# Nanobody mutations at the interface with toxin RelE

The target was toxin RelE from unclassified Candidatus Heimdallarchaeota.

Target sequence: MVKNHEFEVFLLPIASKELERLPKKIQKQIKDFLKNLNQPLLVSSRKLKGADDTYRVRIGDYRVLYKIYFEENIVVIIKIAHRKHAYK

Starting nanobody, numbered sequentially along the chain: QVQLVESVGGLVQPGDSLRLSCAASGPTFDDYSFAWFRQVPGKEREFVSHISKDGGTDYADSVEGRFTISRDSAKRTVYLQMNTLAPEDTAAYYCAATLLYLLRPRSGRFYDSWGQGTLVTVSS

A model of the two together, with the target as the first chain:
């Protein structure tokens, strides 16, 4: 059966605050990527092992962590961090 | 909690324009994202437009190019400018708000504050 499978994308409050602190150019780059997550299966990203449907993508010097809830058709942006802080 | 009150809608002719406003009362207007939804009796509520707290906008395909959402922080008001109205735009229009940062929203499930709705009728 063919249906419109657009996913709704939102940022957790903490990720939204992390985004706000970034330089405007980087904010635009990240937002442009996030808009494509309404069809998350068409987006190339790295799936994390050990966590259900959790993905990581690099955008410039930053990493964006997100989770896909296929049953609910939701993508939740969990974290936006500078890559040098991602190992702490 | 934000409280939302829509302006009075109206009866208009095809091709007319109408501007709806949604007054938002309560603290922290700038922390909210807003949307317009509409509902025809007997049908599900339909996404119309969204404006994020940073000013980014999104539109349903059926209204893109004809409708414009905007916000005015000084007046604590959200607007929907509706141009080139057609009979299929006849519906009750609802303003909605959320503290979540939504990208490309389509359903109302993430909006926790709603206006009471206002009727827009486009006659044939």
């Amino acid at each position: 059966m063919v249906k419109n499978h657009e996913f709704e994308v939102f940022l957790l409050p903490i990720a939204s605050k992390e985004l706000e602190r970034l330089p405007k150019k980087i904010q635009k780059q990240i937002k442009d990527f996030l808009k494509n997550l309404n069809q998350p299966l068409l987006v190339s990203s790295r799936k994390l092992k050990g966590a259900d449907d959790t993905y990581r993508v690099r955008i410039g010097d930053y990493r964006v962590l997100y989770k896909i809830y296929f049953e609910e058709n939701i993508v939740v942006i969990i974290k936006i961090a500078h890559r040098k802080h991602a190992y702490k | 909690q934000v409280q939302l009150v829509e302006s009075v809608g109206g009866l208009v002719q095809p091709g007319d324009s109408l501007r709806l406003s949604c007054a938002a009362s309560g603290p922290t207007f700038d922390d909210y994202s807003f949307a317009w939804f509409r509902q025809v009796p007997g049908k599900e509520r339909e996404f119309v437009s969204h404006i994020s707290k940073d000013g980014g906008t999104d539109y349903a395909d059926s209204v893109e190019g004809r409708f414009t959402i905007s916000r005015d922080s000084a007046k604590r008001t959200v607007y929907l400018q509706m141009n080139t109205l057609a009979p299929e735009d006849t519906a009750a229009y609802y303003c909605a708000a959320t503290l979540l940062y939504l990208l490309r929203p389509r359903s109302g499930r993430f909006y926790d504050s709603w206006g009471q709705g206002t009727l827009v009728t486009v006659s044939s």

All structures and outcomes were computed, so they are predictions and not measurements.

Trial 1. Leu100→Val/Arg104→Asn/Ser107→Val/Phe110→Leu ranked far worse than the starting design, with no reliable binding pose. All these positions lay in the binder's CDR3. Leu100 had packed on target Phe10, and Phe110 on target Glu8, Phe10 and Ile74. Arg104 had formed a salt bridge with target Glu6, and Ser107 had hydrogen-bonded to Glu8. Smaller hydrophobic side chains and the lost hydroxyl may have loosened the fit, but no mutation could be blamed individually.

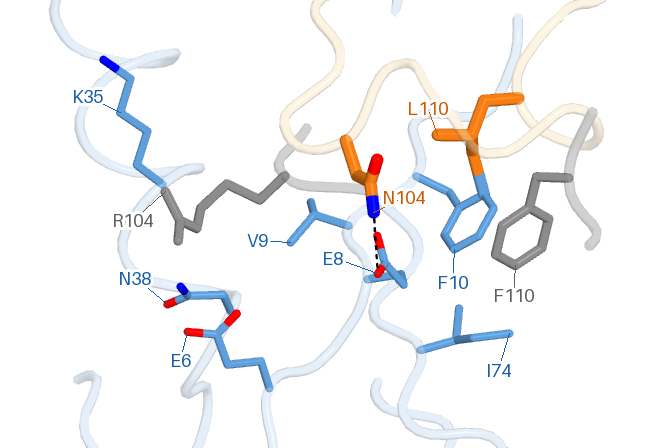
Arg104→Asn and Phe110→Leu near target Glu6, Glu8, Phe10 and Ile74, with old side chains gray, new ones orange and target residues blue. Only one of the repeated predictions is pictured each time, with dashes for its possible hydrogen bonds; the discussion ignores those that don't recur across predictions.

Trial 2. Leu103→Ile ranked better than the starting design and became the running best. Like leucine, this CDR3 isoleucine made a backbone-to-backbone hydrogen bond with target Val9 and packed on Val9, Leu11 and Leu34. It also reached target Lys35, while binder Tyr101 gained packing and a hydrogen bond with target Lys31. Isoleucine branches next to the backbone and favors extended conformations, which may have suited pairing with the target strand.

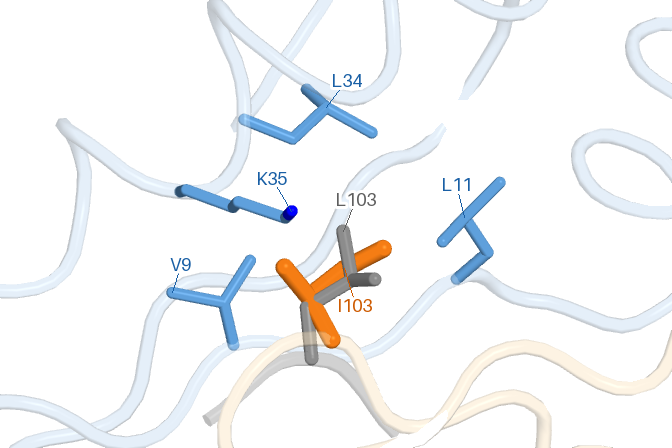
Leu103→Ile among target Val9, Leu11, Leu34 and Lys35.

Trial 3. Tyr101→Asn/Arg106→Met/Arg109→Leu/Phe110→Tyr ranked far worse than the running best, and the binder could not be placed with confidence. In CDR3, Tyr101 had packed on target Leu11 and Lys31, Arg106 had made a backbone hydrogen bond to target Glu8, and Arg109 had formed a salt bridge with that glutamate. Asparagine lacks the tyrosine ring and leucine cannot pair with an acid, so either loss could have contributed.

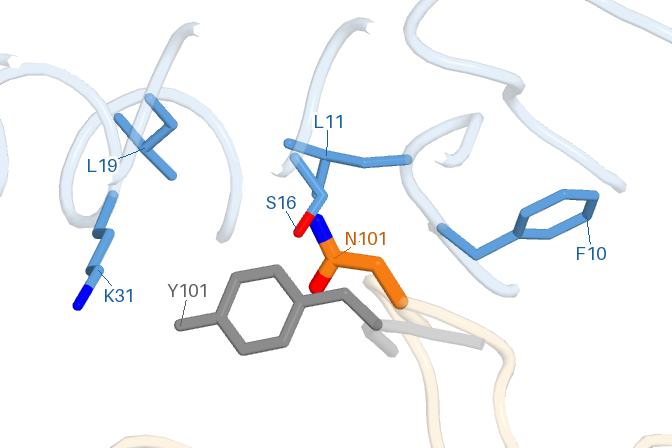
Tyr101→Asn, overlaid on the earlier pose, near target Leu11, Ser16 and Lys31.

Trial 4. Ser107→Lys ranked worse, leaving the running best in place. Serine had hydrogen-bonded to target Glu8 through both its backbone and its side chain. Lysine kept the backbone bond and lay against Glu8, but formed no salt bridge despite its opposite charge. The position appeared better suited to a short hydroxyl than to a long, flexible cation.

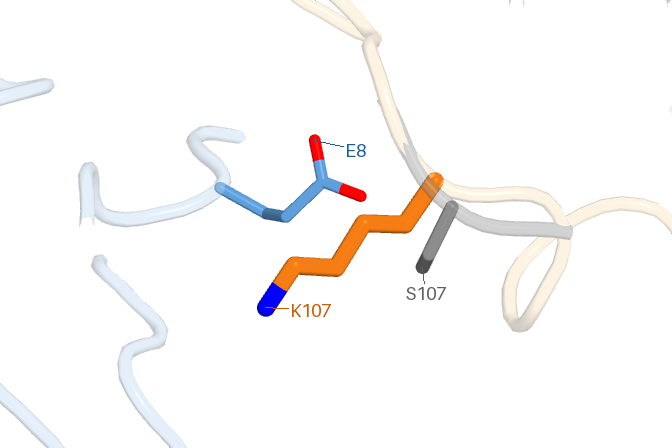
Ser107→Lys beside target Glu8.

Trial 5. With Asp54→Ala/Tyr101→Asn/Leu102→Gly, the design ranked far worse and had no dependable pose. Asp54, in CDR2, had formed a salt bridge with target Lys31, which binder Tyr101 also contacted, and Leu102 in CDR3 had packed on target Phe10. The mutations stripped away charge and hydrophobic surface together. Glycine may also have made the segment that paired with the target strand too flexible.

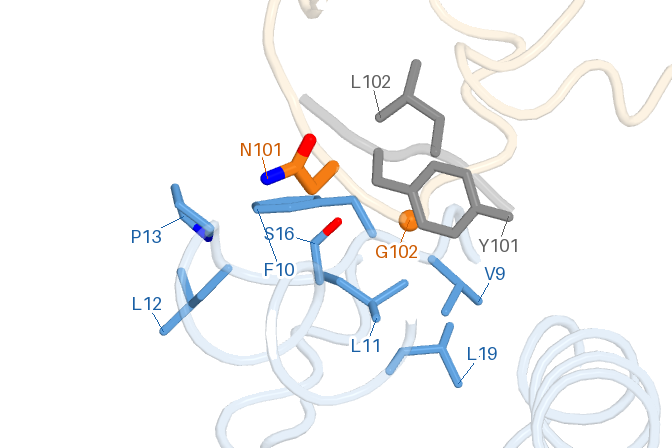
Tyr101→Asn and Leu102→Gly, overlaid on the earlier pose, along target Val9, Phe10 and Leu11.

Trial 6. Leu102→His/Ile103→Arg/Arg109→Leu also ranked far worse, yielding no credible complex. Arginine at 103 introduced a charge where isoleucine had met the hydrophobic target residues Val9, Leu11 and Leu34, close to the like charge of Lys35. Histidine made the contact site for target Phe10 more polar, and leucine at 109 could not retain the salt bridge to target Glu8. Any of these mismatches might have mattered.

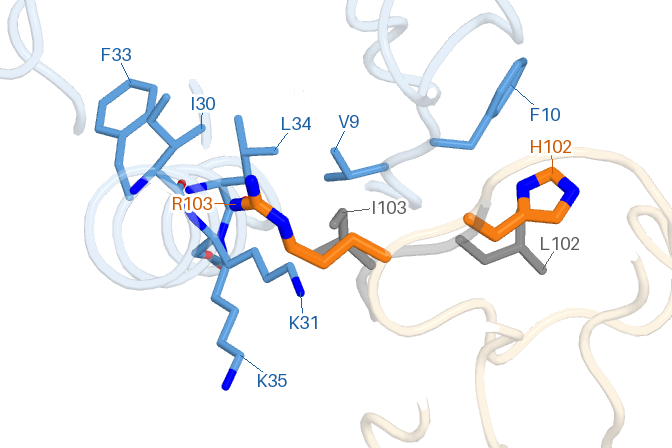
Ile103→Arg and Leu102→His, overlaid on the earlier pose, near target Val9, Phe10, Leu34 and Lys35.

Trial 7. The variant Asp54→Ser/Tyr101→Arg/Arg104→Ser/Ser107→Arg ranked far worse, and its placement was uncertain. Asp54 and Tyr101 had both engaged target Lys31, so removing the acid and adding an arginine could have turned attraction into repulsion. The side chains that had bonded to target Glu6 and Glu8, Arg104 and Ser107, were replaced at the same time.

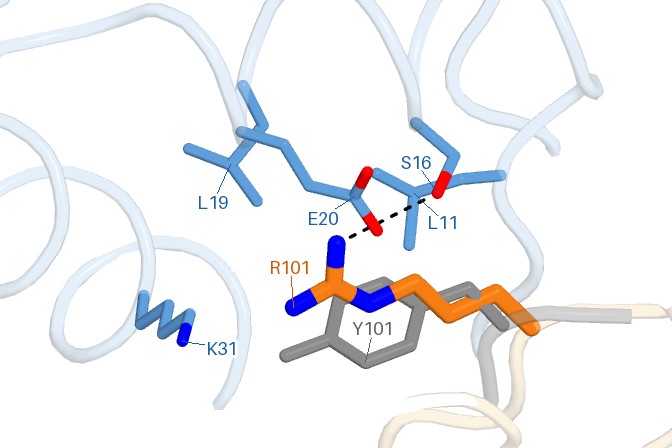
Tyr101→Arg near target Leu11, Ser16, Glu20 and Lys31.

Trial 8. Leu100→Phe/Tyr101→Leu/Arg109→Leu/Phe110→Thr ranked far worse and gave no trustworthy pose. Leu100 and Phe110 had both rested on target Phe10, and the mutations enlarged the first while shrinking the second. Leucines at 101 and 109 could not reproduce the polar side-chain bonds to target Lys31 and Glu8. A largely hydrophobic set of replacements was thus not enough, perhaps because shape and charge also mattered.

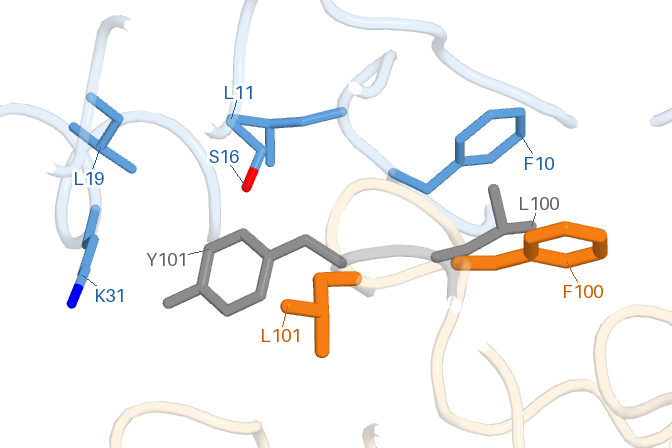
Tyr101→Leu and Leu100→Phe, overlaid on the earlier pose, near target Phe10, Leu11 and Lys31.

Trial 9. Arg109→Gln ranked worse than the running best. Besides its salt bridge with target Glu8, arginine had hydrogen-bonded to the backbone of target Glu72 and Asn73 and packed on Ile74. The shorter, neutral glutamine only grazed Glu8. Because this mutation was made alone, it suggested that arginine's reach and charged tip were useful for spanning these parts of the target.

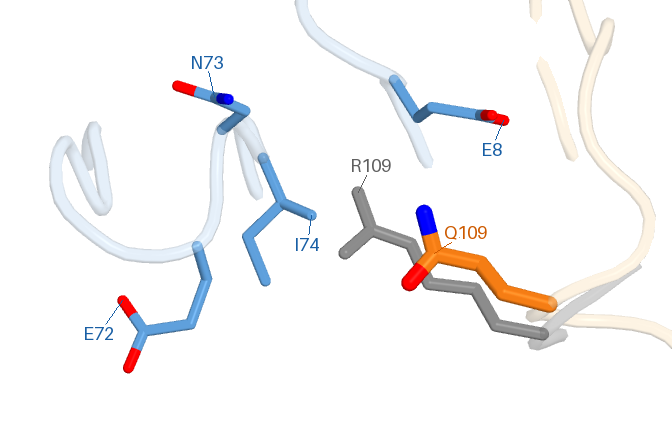
Arg109→Gln near target Glu8, Glu72, Asn73 and Ile74.

Trial 10. After Arg104→Val/Ser107→Gly/Phe110→Tyr, the design ranked far worse, without a well-defined binding mode. Valine and glycine lacked the side-chain groups that had bonded to target Glu6 and Glu8. Tyrosine preserved the ring that had packed on target Glu8, Phe10 and Ile74, but added a hydroxyl that may have been hard to accommodate. These effects could not be separated.

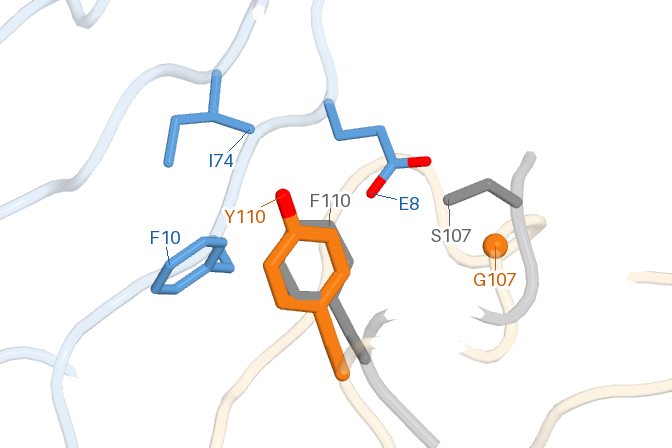
Phe110→Tyr and Ser107→Gly near target Glu8, Phe10 and Ile74.

Trial 11. Asp54→Arg/Tyr101→Phe/Leu102→Asn/Arg109→Glu ranked far worse, and no reliable complex emerged. Both charge reversals fell on salt bridges, so in the earlier pose Arg54 would have faced target Lys31 and Glu109 would have faced target Glu8. Repulsion was a plausible cause, although the Tyr101 hydroxyl and the hydrophobic Leu102 side chain on target Phe10 were also removed.

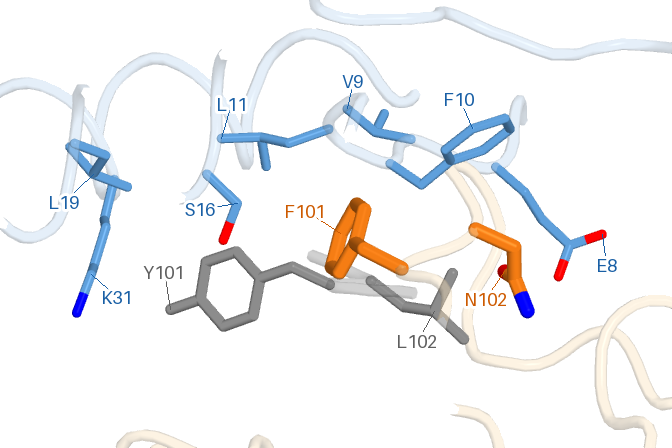
Tyr101→Phe and Leu102→Asn, overlaid on the earlier pose, near target Phe10, Leu11 and Lys31.

Trial 12. Tyr101→Trp/Arg106→Asn/Ser107→Pro likewise ranked far worse, with the binder's position unresolved. Arg106 and Ser107 had each made a backbone hydrogen bond to target Glu8. Proline has neither a backbone NH nor a hydroxyl, and probably disturbed that arrangement. The bulkier tryptophan may also have fitted poorly between target Leu11 and Lys31.

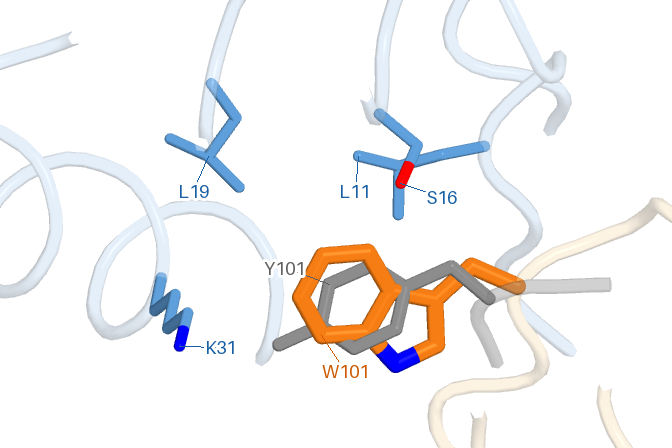
Tyr101→Trp near target Leu11, Ser16, Leu19 and Lys31.

Trial 13. Ser52→Ala/Asp58→Thr/Leu99→Gln/Arg104→Asn ranked better and was carried forward as the running best. Positions 52 and 58 in CDR2 and 99 in CDR3 had no persistent target contact before or after. Asn104 gave up the salt bridge to target Glu6, but hydrogen-bonded to the backbone of target Phe7 and Val9 and packed on Val9. Binder Arg106 took over the salt bridge to Glu6. A short amide suits bonding to a strand edge and may have explained the gain, though Arg104→Asn was not tested alone and had also been part of the poorly ranked trial 1.

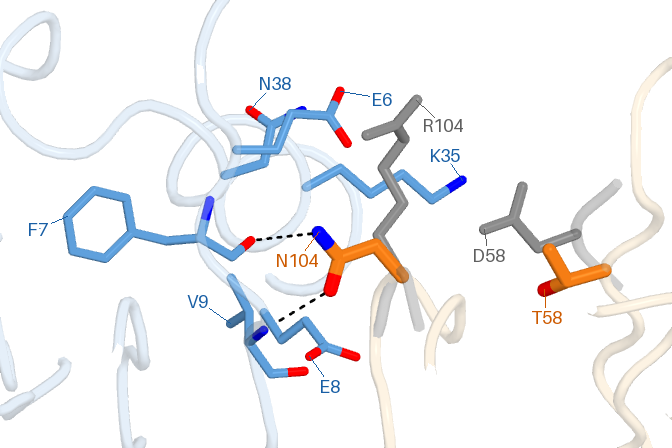
Arg104→Asn and Asp58→Thr, with target Glu6, Phe7 and Val9.

Trial 14. Ile103→Pro ranked far worse than the new running best and left no convincing pose. Isoleucine had paired its backbone with target Val9 while packing on Val9, Leu11, Leu34 and Lys35. Proline cannot donate a backbone hydrogen bond, distorts strands and has less reach. The large effect of this single mutation suggested that the strand pairing, the packing or both were central to the predicted interface.

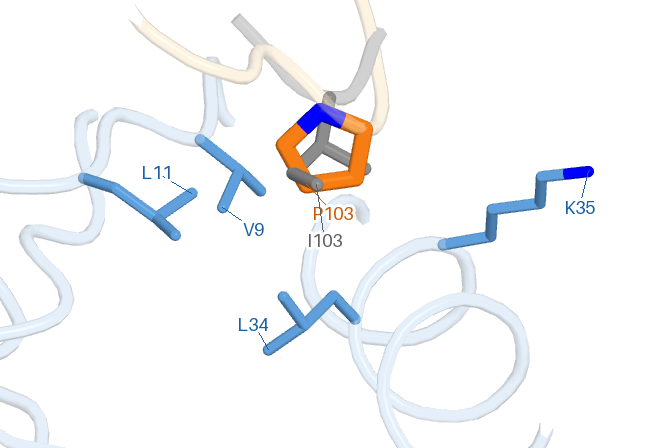
Ile103→Pro among target Val9, Leu11, Leu34 and Lys35.

Trial 15. The combination Leu102→Phe/Ile103→Trp/Ser107→Arg/Phe110→Met ranked far worse, with no dependable placement. Large rings replaced the aliphatic side chains that had packed on target Phe10 and against Val9, Leu11 and Leu34, possibly crowding the strand. Methionine removed the ring that had lain on target Phe10 and Ile74. Arginine at 107 resembled the lysine of trial 4, which had ranked worse on its own.

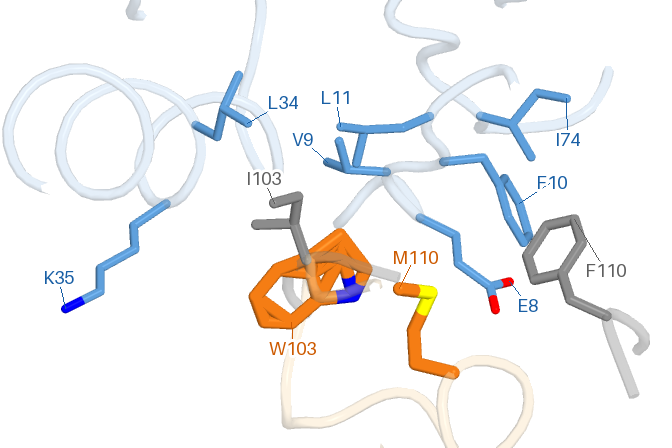
Ile103→Trp and Phe110→Met near target Val9, Phe10, Leu11, Leu34 and Ile74.

Trial 16. Asp54→Glu/Leu100→Phe/Arg109→Leu ranked far worse, and the modelled complex was unreliable. Glutamate kept the charge that had paired with target Lys31, but on a longer side chain, and phenylalanine added bulk where Leu100 had packed on target Phe10 and Pro13. Losing Arg109 and its bonds to target Glu8, Glu72 and Asn73 probably contributed, in line with trial 9.

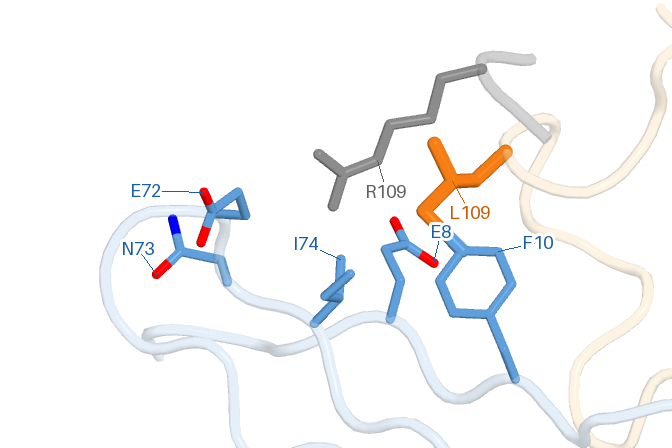
Arg109→Leu near target Glu8, Glu72, Asn73 and Ile74.

Trial 17. Asp54→Thr/Tyr101→Phe/Leu102→Ser/Ser107→Asp ranked far worse, again without a credible pose. Threonine and phenylalanine lacked the groups that had bonded to target Lys31, and serine offered little surface to target Phe10. Aspartate at 107 placed a negative charge where serine had hydrogen-bonded to target Glu8, which may have added repulsion.

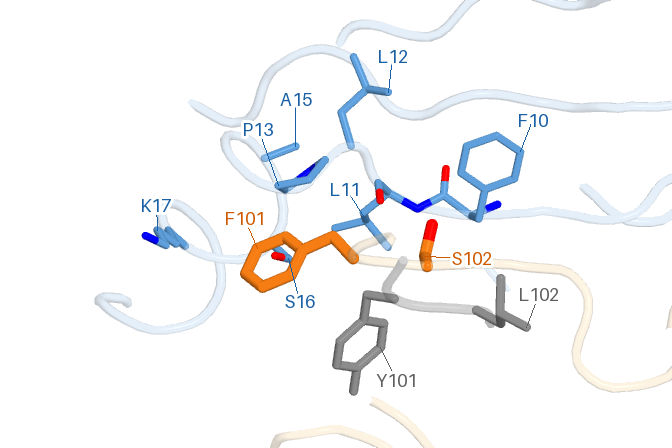
Tyr101→Phe and Leu102→Ser, overlaid on the earlier pose, near target Phe10, Leu11 and Ser16.

Trial 18. Lys53→Gln/Gly56→Thr/Asp112→Ser ranked better and replaced the running best. Lys53 in CDR2 had originally hydrogen-bonded to target Ser16 and formed a salt bridge with Glu20, but by this stage it only brushed Ser16. Gln53 made no lasting target contact, nor did position 56 in CDR2 or 112 in CDR3, before or after mutation. The contacts did not explain the improvement.

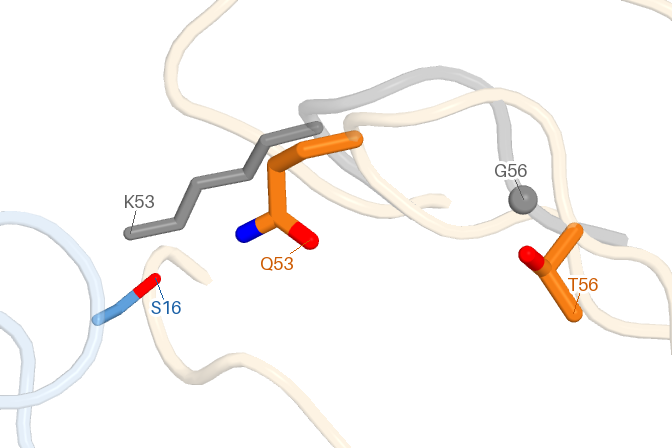
Lys53→Gln and Gly56→Thr, with target Ser16.

The design from trial 18 was the best overall. It ranked far better than the starting design, and its interface was predicted with confidence. It carried Ser52→Ala/Lys53→Gln/Gly56→Thr/Asp58→Thr/Leu99→Gln/Leu103→Ile/Arg104→Asn/Asp112→Ser.

Final sequence: QVQLVESVGGLVQPGDSLRLSCAASGPTFDDYSFAWFRQVPGKEREFVSHIAQDGTTTYADSVEGRFTISRDSAKRTVYLQMNTLAPEDTAAYYCAATQLYLINPRSGRFYSSWGQGTLVTVSS

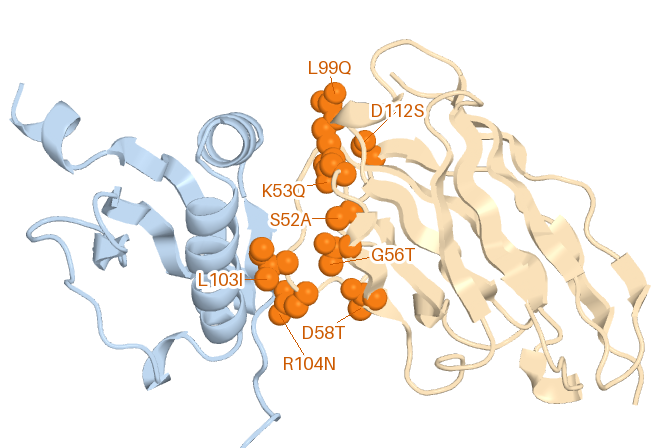
The final complex, with the target pale blue, the binder pale orange and side chains that differ from the start as orange spheres.

Overall, the predictions favored a CDR3 that ran along the target strand from Glu8 to Leu11, with the backbones of binder Tyr101 and Ile103 bonded to target Leu11 and Val9. Single mutations gave the clearest guidance. Position 103 preferred isoleucine to leucine or proline against target Val9, Leu11, Leu34 and Lys35. Position 107 preferred a small hydroxyl to lysine at target Glu8, and position 109 preferred arginine to glutamine for bridging Glu8 and the Glu72 loop.

Support for the other positions came from the final contacts and from combined mutations, and was less certain. The favored design placed hydrophobic Leu100, Leu102 and Phe110 on target Phe10, and the Tyr101 ring on target Leu11. It offered the short amide of Asn104 to the target backbone at Phe7 and Val9, Arg106 to target Glu6, and Asp54 to target Lys31. The predictions argued against proline at 103, a long basic side chain at 107 and loss of Arg109. More tentatively, they disfavored like charges facing target Glu8 or Lys31, and changing the size or polarity of several packing side chains at once.